# Substitutions in a nanobody against a DUF2829 domain-containing protein

The target, a DUF2829 domain-containing protein from Negativicutes: MELKEGLLGFDTAIQLLKDDCKVTREKWVEQGKFIVYQKGYPKGIPCNKNTAEAWGLNEGDLFICNPYLQVRNEDGSHSMYSPSSDDVLAEDWCLYLTDDELAFNGLI

The starting nanobody, numbered sequentially along the chain: QVQLVETGGGLVQPGGSLRLSCTASGFTITKGVNTWYRQAPGKQRELVAVIITVLGLENYTDSVRGRFTISRDNTKNMVYLQMNSLKPEDTAVYYCNVNGYPSWGQGTQVTVSS

Computed backbone of the complex, before any changes:
């Protein structure tokens, strides 16, 4: 895939994430990799069995989850995203949209 | 399951105006990427308008540029499509979308006819 305009710095990518957009890097597009902002559960969510066992809680206890960034990995799994310095300094951030949506908006 | 609801369609004469509305309950839709699509009988669904506020971007398909305006109302959690100078070729079911969310509403029928 050839990308043209619409490549962004990390500062704009963070603004897009906080505005509930999905973002990716140009080099990640073929991998299907993208980042989302998970707003968390500031009032808590009932913990499941796995969480209860890991933290020494009872199943169903409220567990407060702060906001964080999630990545969809190439294999389709999801994990916490922590940007590397390379990611922070990158200038190839872009919206994760369909090819038609990107073309419609002149972003590729 | 969140569902988007489109309203505001109807029958209007050429040159008339309509304002379409999009909302959802329990789900903020006035963030991210908002789009309006339309589908005329026997045709594929097409993009009509998009707004991406963080990028300062509004864009429209050529056939509606200057006539249609996409906008948001954050306090009411609504997205709008203001349609002016309507033409028979604007006849379609109109759908809204947010961030490419896979659920589609029922749409709202716009019919432009004498």
């Amino acid at each position: 895939m050839e990308l043209k305009e619409g490549l962004l710095g990390f500062d704009t990518a963070i603004q897009l994430l906080k505005d509930d957009c999905k973002v990716t890097r140009e080099k990640w597009v073929e991998q299907g990799k993208f980042i989302v902002y998970q707003k968390g559960y500031p009032k808590g969510i009932p913990c499941n069995k796995n969480t209860a066992e890991a933290w020494g809680l009872n199943e169903g206890d409220l567990f407060i989850c702060n906001p964080y960034l999630q990545v969809r990995n190439e294999d389709g799994s999801h994990s916490m995203y922590s940007p590397s310095s390379d990611d922070v300094l990158a200038e190839d951030w872009c919206l994760y949209l369909t090819d038609d949506e990107l073309a419609f908006n002149g972003l590729i | 399951q969140v569902q988007l609801v489109e309203t505001g369609g109807g029958l209007v004469q050429p040159g008339g105006s309509l304002r379409l509305s999009c909302t959802a309950s329990g789900f903020t839709i006035t963030k991210g990427v908002n789009t309006w699509y339309r589908q005329a009988p026997g045709k594929q669904r097409e993009l009509v308008a998009v707004i991406i506020t963080v990028l300062g971007l509004e864009n429209y398909t050529d056939s509606v540029r200057g006539r249609f305006t996409i906008s948001r109302d954050n306090t009411k959690n609504m997205v709008y499509l203001q349609m002016n100078s309507l033409k028979p070729e604007d006849t379609a079911v109109y759908y809204c979308n947010v961030n490419g969310y896979p659920s589609w509403g029922q749409g709202t029928q716009v019919t432009v006819s004498s």

All structures and binding outcomes here are predictions from modelling, not measurements.

1. Mutant: K31R+G32N+N59I; predicted classification: strongly affinity-reducing. In the starting design, our first incumbent, K31 and G32 of CDR1 lay along the target's K18–D20 stretch, with hydrogen bonds to K18 and D19. N59 of CDR2 hydrogen-bonded to the backbone of target F104. The mutant could not be placed reliably on the target, and no single substitution could be blamed.

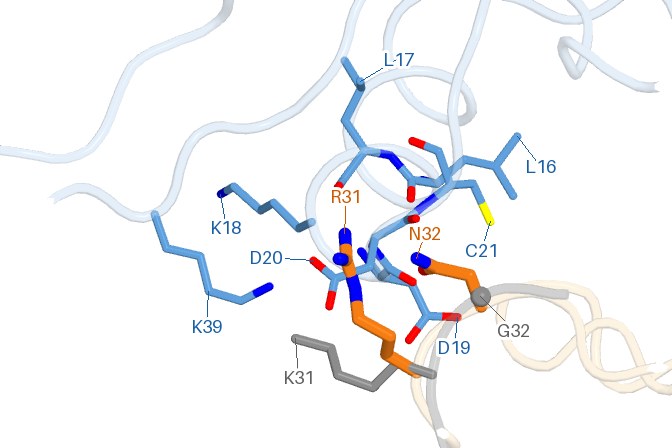
K31R and G32N overlaid on the earlier pose near target K18, D19 and D20, with old side chains gray, new ones orange and target residues blue. These views use one predicted model apiece and draw its polar contacts as dashes; the description keeps to bonds found in a majority of the models.

2. The N59Y variant showed much poorer predicted binding, again with no dependable pose. N59 had both rested against target F104 and bonded to its backbone. Tyrosine's hydroxyl sits at the far end of a bulky ring, so it probably could not stand in for the compact amide.

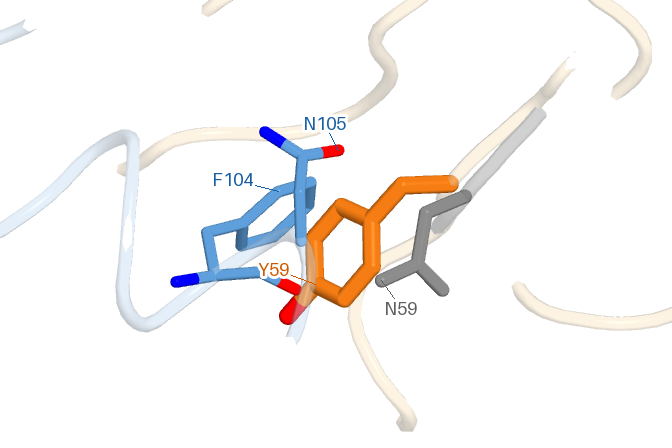
N59Y overlaid on the earlier pose beside target F104 and N105.

3. Carrying G32L+L57N+N59K, the nanobody was probably a far weaker binder than the incumbent. These substitutions disturbed G32's bonding to target D19, L57's packing against target N105 and the N59 site once more, so any of them might explain why the model found no convincing complex.

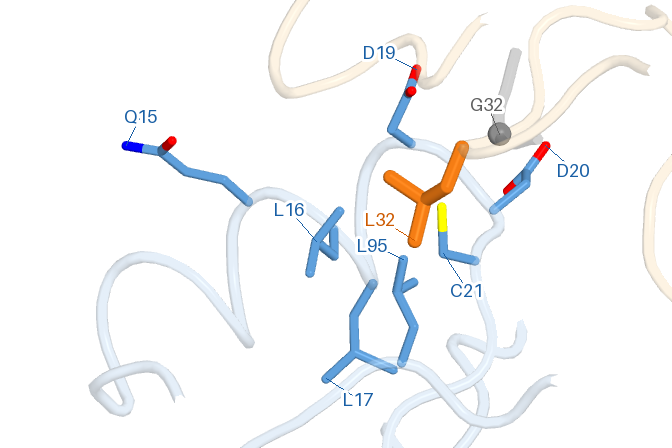
G32L overlaid on the earlier pose near target D19, D20 and C21.

4. The I29R+V50A+T53P change was predicted to help binding greatly, and this mutant became the incumbent. I29 in CDR1 had made no lasting contact. Arginine there formed a salt bridge with target D20, bonded to the backbone of target K18 and reached target Y37 and K39, despite K39's like charge. In CDR2, A50 kept valine's contact with target F104 but gave up N105, which the binder's I52 and N59 picked up; P53 stayed clear of the target. The binder's V33 gained target L95, while K31 and G32 each lost a hydrogen bond. Arginine looked the likeliest contributor, though the three were not separated.

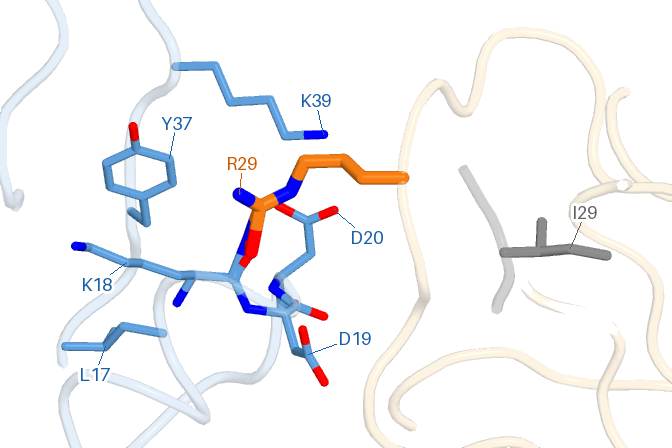
I29R near target K18, D20, Y37 and K39, with the earlier binder overlaid on the mutant's pose.

5. We checked T30Y+N99Y in silico, and it looked like a downgrade. T30 had only grazed target D20, and Y30 found no regular partner. In CDR3, Y99 spread across target C21, K22, Y96 and L97 and bonded to the backbones of K22 and Y96, but gave up N99's bond to the D20 backbone. That lost bond may have mattered more than the broader footprint.

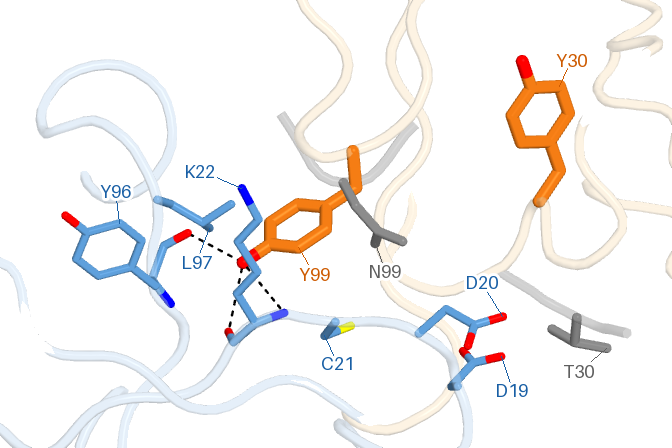
N99Y and T30Y with target D20, C21, K22, Y96 and L97.

6. Mutant: T28L+T30Q+L55K; predicted classification: strongly affinity-reducing. No trustworthy pose emerged. T28 and T30 had contributed little direct contact, whereas L55 in CDR2 had leaned on target L8. Putting a charge against that hydrophobic surface was a plausible cause, though it was not tested alone.

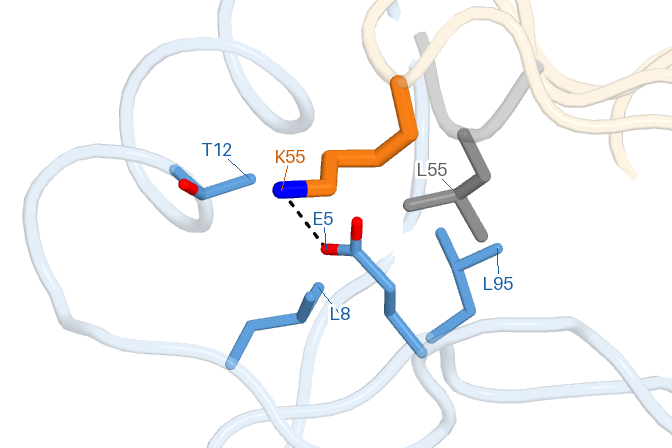
L55K near target L8, T12 and L95.

7. The G32F+A50V variant showed much poorer predicted binding and could not be docked with confidence. G32 had been skimming target D19 and C21, and A50 had rested on target F104. Valine at 50 had been compatible with a pose in the starting design, which cast more suspicion on the large ring replacing glycine.

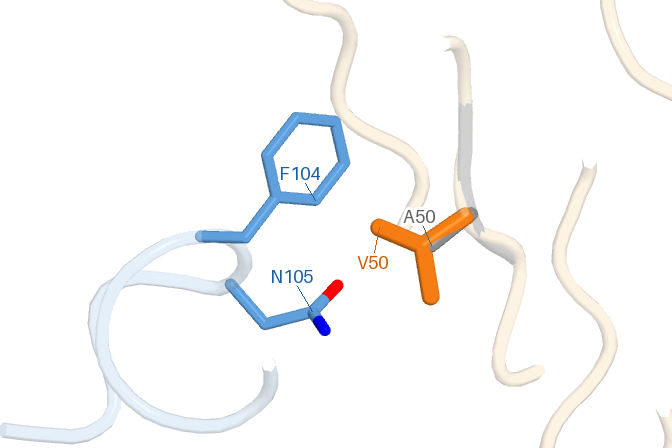
A50V overlaid on the earlier pose beside target F104 and N105.

8. Carrying G32Y+A50L, the nanobody was probably a far weaker binder than the incumbent. Y32 settled against target C21, and L50 reached target E101 as well as F104, but the whole binder shifted. Its V33 left target L95, and its framework Y37 traded a hydrogen bond with target E101 for one with D100. The larger side chains seemed to fit only by displacing other contacts.

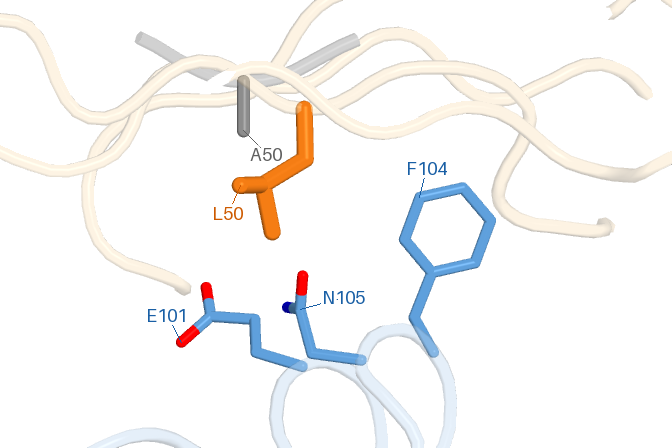
A50L with target E101, F104 and N105.

9. The V33K+G100E change was predicted to hurt binding badly, leaving no credible pose. V33 in CDR1 had sat on target L95, and G100 in CDR3 had brushed target L97 and E101. A lysine against leucine and a glutamate beside another glutamate could each have been costly.

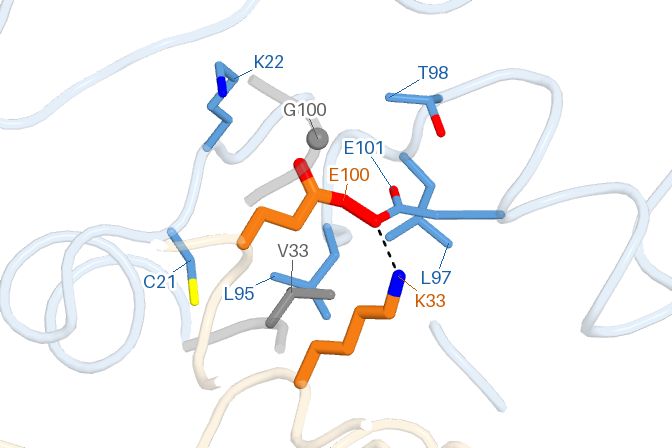
V33K and G100E near target L95, L97 and E101.

10. We checked V54A+Y101N in silico, and it looked like an upgrade, so it became the incumbent. In CDR2, alanine at 54 kept target L16, lost Q15 and picked up D19. In CDR3, Y101 had bonded to the backbone of target D20, whereas N101 bonded to target K22. The binder's framework R72 also gained a salt bridge with target D19, and its L55 reached target L16. This mutant alone could not show which substitution helped.

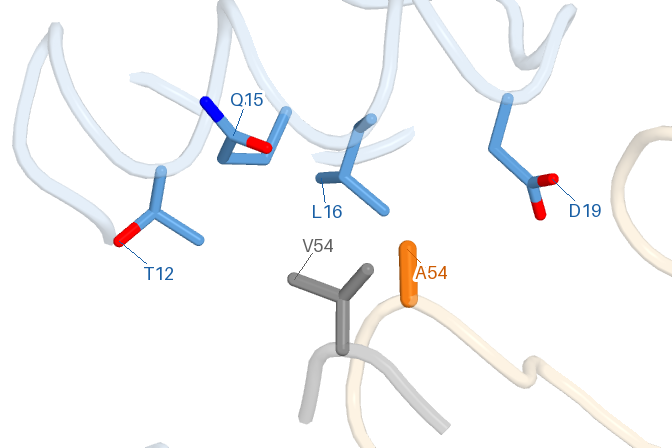
V54A with target Q15, L16 and D19.

11. Mutant: A54V; predicted classification: affinity-enhancing. Restoring valine recovered the contact with target Q15 while keeping L16 and D19, probably because its branched side chain covered this helix surface better. The mutant became the incumbent, with N101 retained. Since undoing V54A helped, the previous gain most likely came from Y101N.

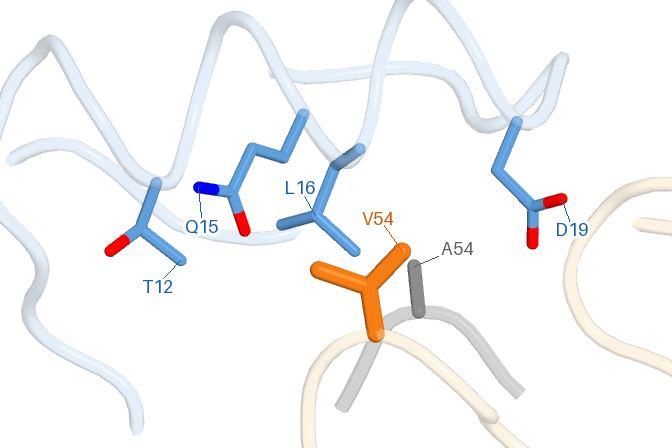
A54V with target Q15, L16 and D19.

12. The N99L variant showed much poorer predicted binding. Leucine is about the size of asparagine, but its side chain cannot hydrogen-bond. It lost the link to the target's D20 backbone and lay against target L97 and E101 instead, while the binder's V33, Y37 and L47 each lost a contact. Together with mutant 5, this suggested that the D20 bond helped hold the interface in register.

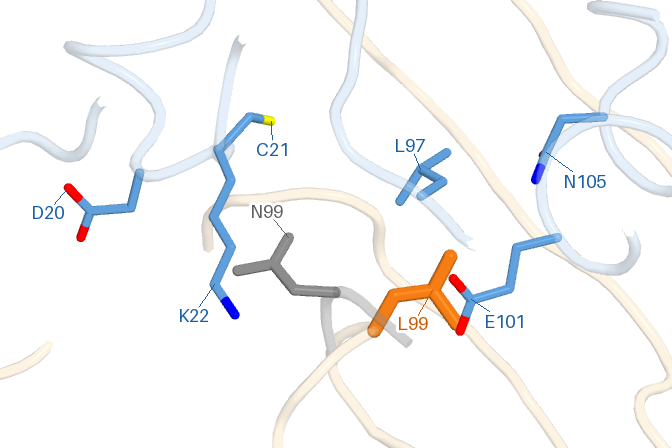
N99L with target D20, L97 and E101.

13. Carrying R29L, the nanobody was probably a weaker binder than the incumbent. R29 had formed a salt bridge with target D20 and lain against target K39, but leucine kept no stable contact. The pose moved, bringing the binder's G26, F27 and T28 onto the target and breaking the backbone bond between its G32 and target D19. This single substitution supported a real role for arginine's charge and reach.

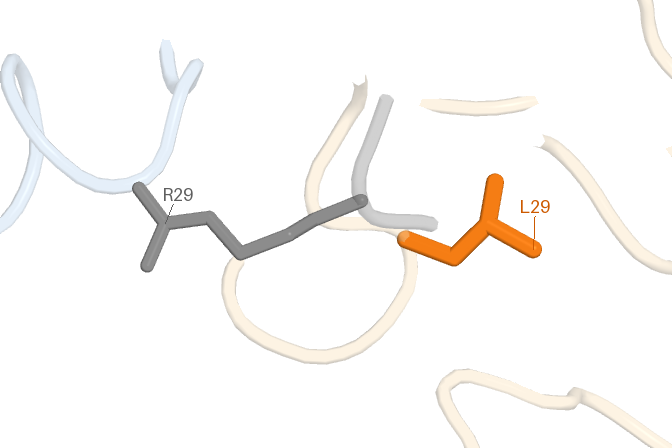
R29L, with the earlier binder overlaid on the mutant's pose and no target residue near enough to draw.

14. The R29K+A50I+G100Q change was predicted to hurt binding badly. K29 kept a positive charge but paired with target D19 instead of D20. I50 added target E101 to its F104 contact, and Q100 bonded to target E101 and the Y96 backbone, where glycine had hardly made contact. The binder shifted, losing G32's bond to target D19 and V33's contact with target L97. The new interactions apparently did not make up for the displacement.

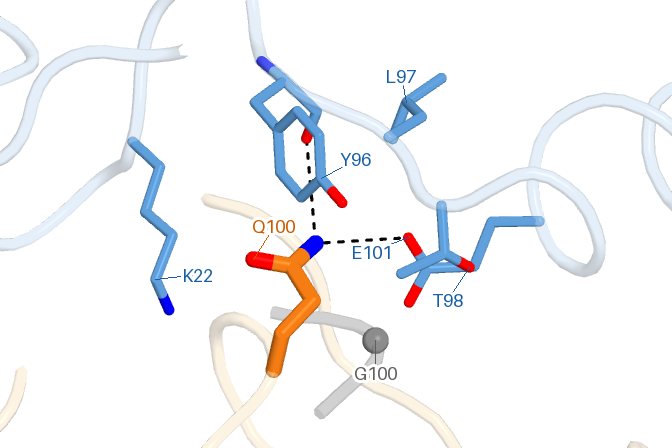
G100Q with target Y96, L97 and E101.

15. We checked G32Y+T35K+V54Y in silico, and it looked like a severe downgrade, with no reliable pose. G32 had bonded backbone to backbone with target D19, T35 in CDR1 had grazed target E101, and V54 had fitted against target Q15, L16 and D19. Lysine might have complemented E101, but the two added rings could have crowded the D19 region.

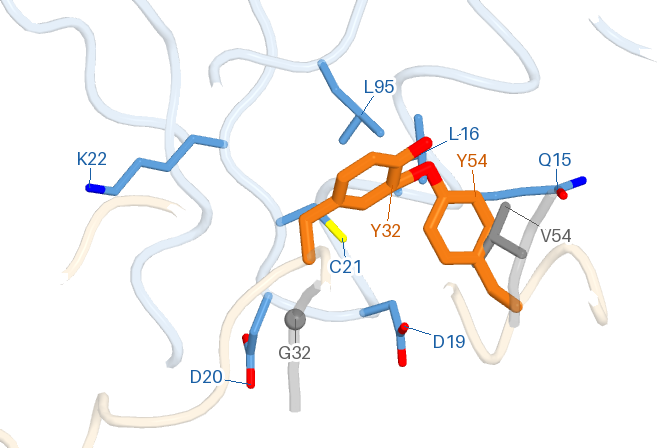
V54Y and G32Y overlaid on the earlier pose near target Q15, L16, D19 and C21.

16. Mutant: G32N+L55S; predicted classification: strongly affinity-reducing. The model gave no well-defined complex. Asparagine added a side chain where G32's backbone met target D19, and serine removed the hydrophobic bulk that L55 had laid on target L8 and L16. Either could have been responsible.

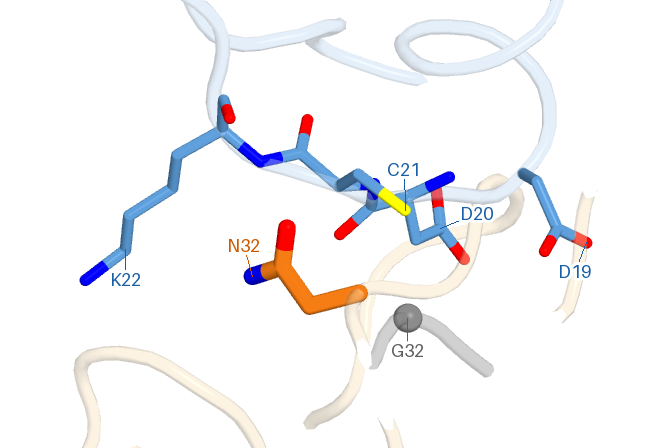
G32N overlaid on the earlier pose near target D19, D20 and C21.

The best design overall was mutant 11, which differed from the start by I29R+V50A+T53P+Y101N. It was predicted to bind far better than the starting nanobody, with a confidently modelled interface.

Its sequence: QVQLVETGGGLVQPGGSLRLSCTASGFTRTKGVNTWYRQAPGKQRELVAAIIPVLGLENYTDSVRGRFTISRDNTKNMVYLQMNSLKPEDTAVYYCNVNGNPSWGQGTQVTVSS

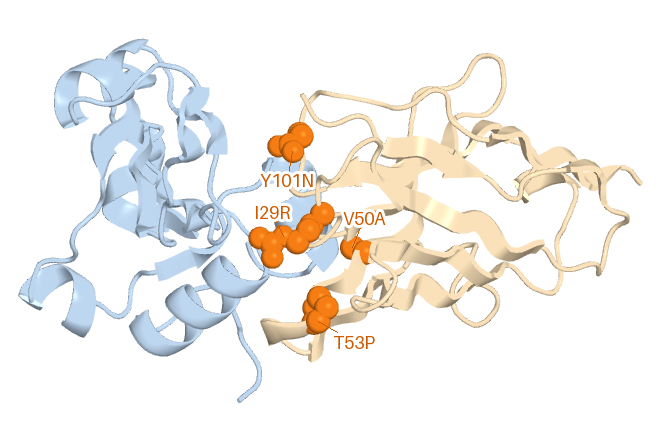
The whole final complex, with the target pale blue, the binder pale orange and side chains that differ from the start as orange spheres.

Against the target's polar D19–K22 stretch, the predictions favored well-placed charges and hydrogen bonds: binder R29 paired with D20, R72 with D19, N99 with the D20 backbone and N101 with K22. They also favored keeping glycine at binder position 32, backbone to backbone with target D19. Every mutant that replaced it fared far worse, although each carried other substitutions too.

On the target's hydrophobic patch of L8, L16, L95 and L97, the favored design placed aliphatic side chains at binder positions 33, 52, 54 and 55, with valine preferred to alanine at 54. Around target D100–N105, it used framework Y37 and L47, a small alanine at 50 and asparagine at 59.

The predictions argued most directly against leucine at binder positions 29 and 99 and tyrosine at 59. With less certainty, they discouraged polar or charged residues at 33 and 55 and extra bulk at 50 and 100. Added contacts did not pay off when they came at the expense of the bonds to target D19 and D20.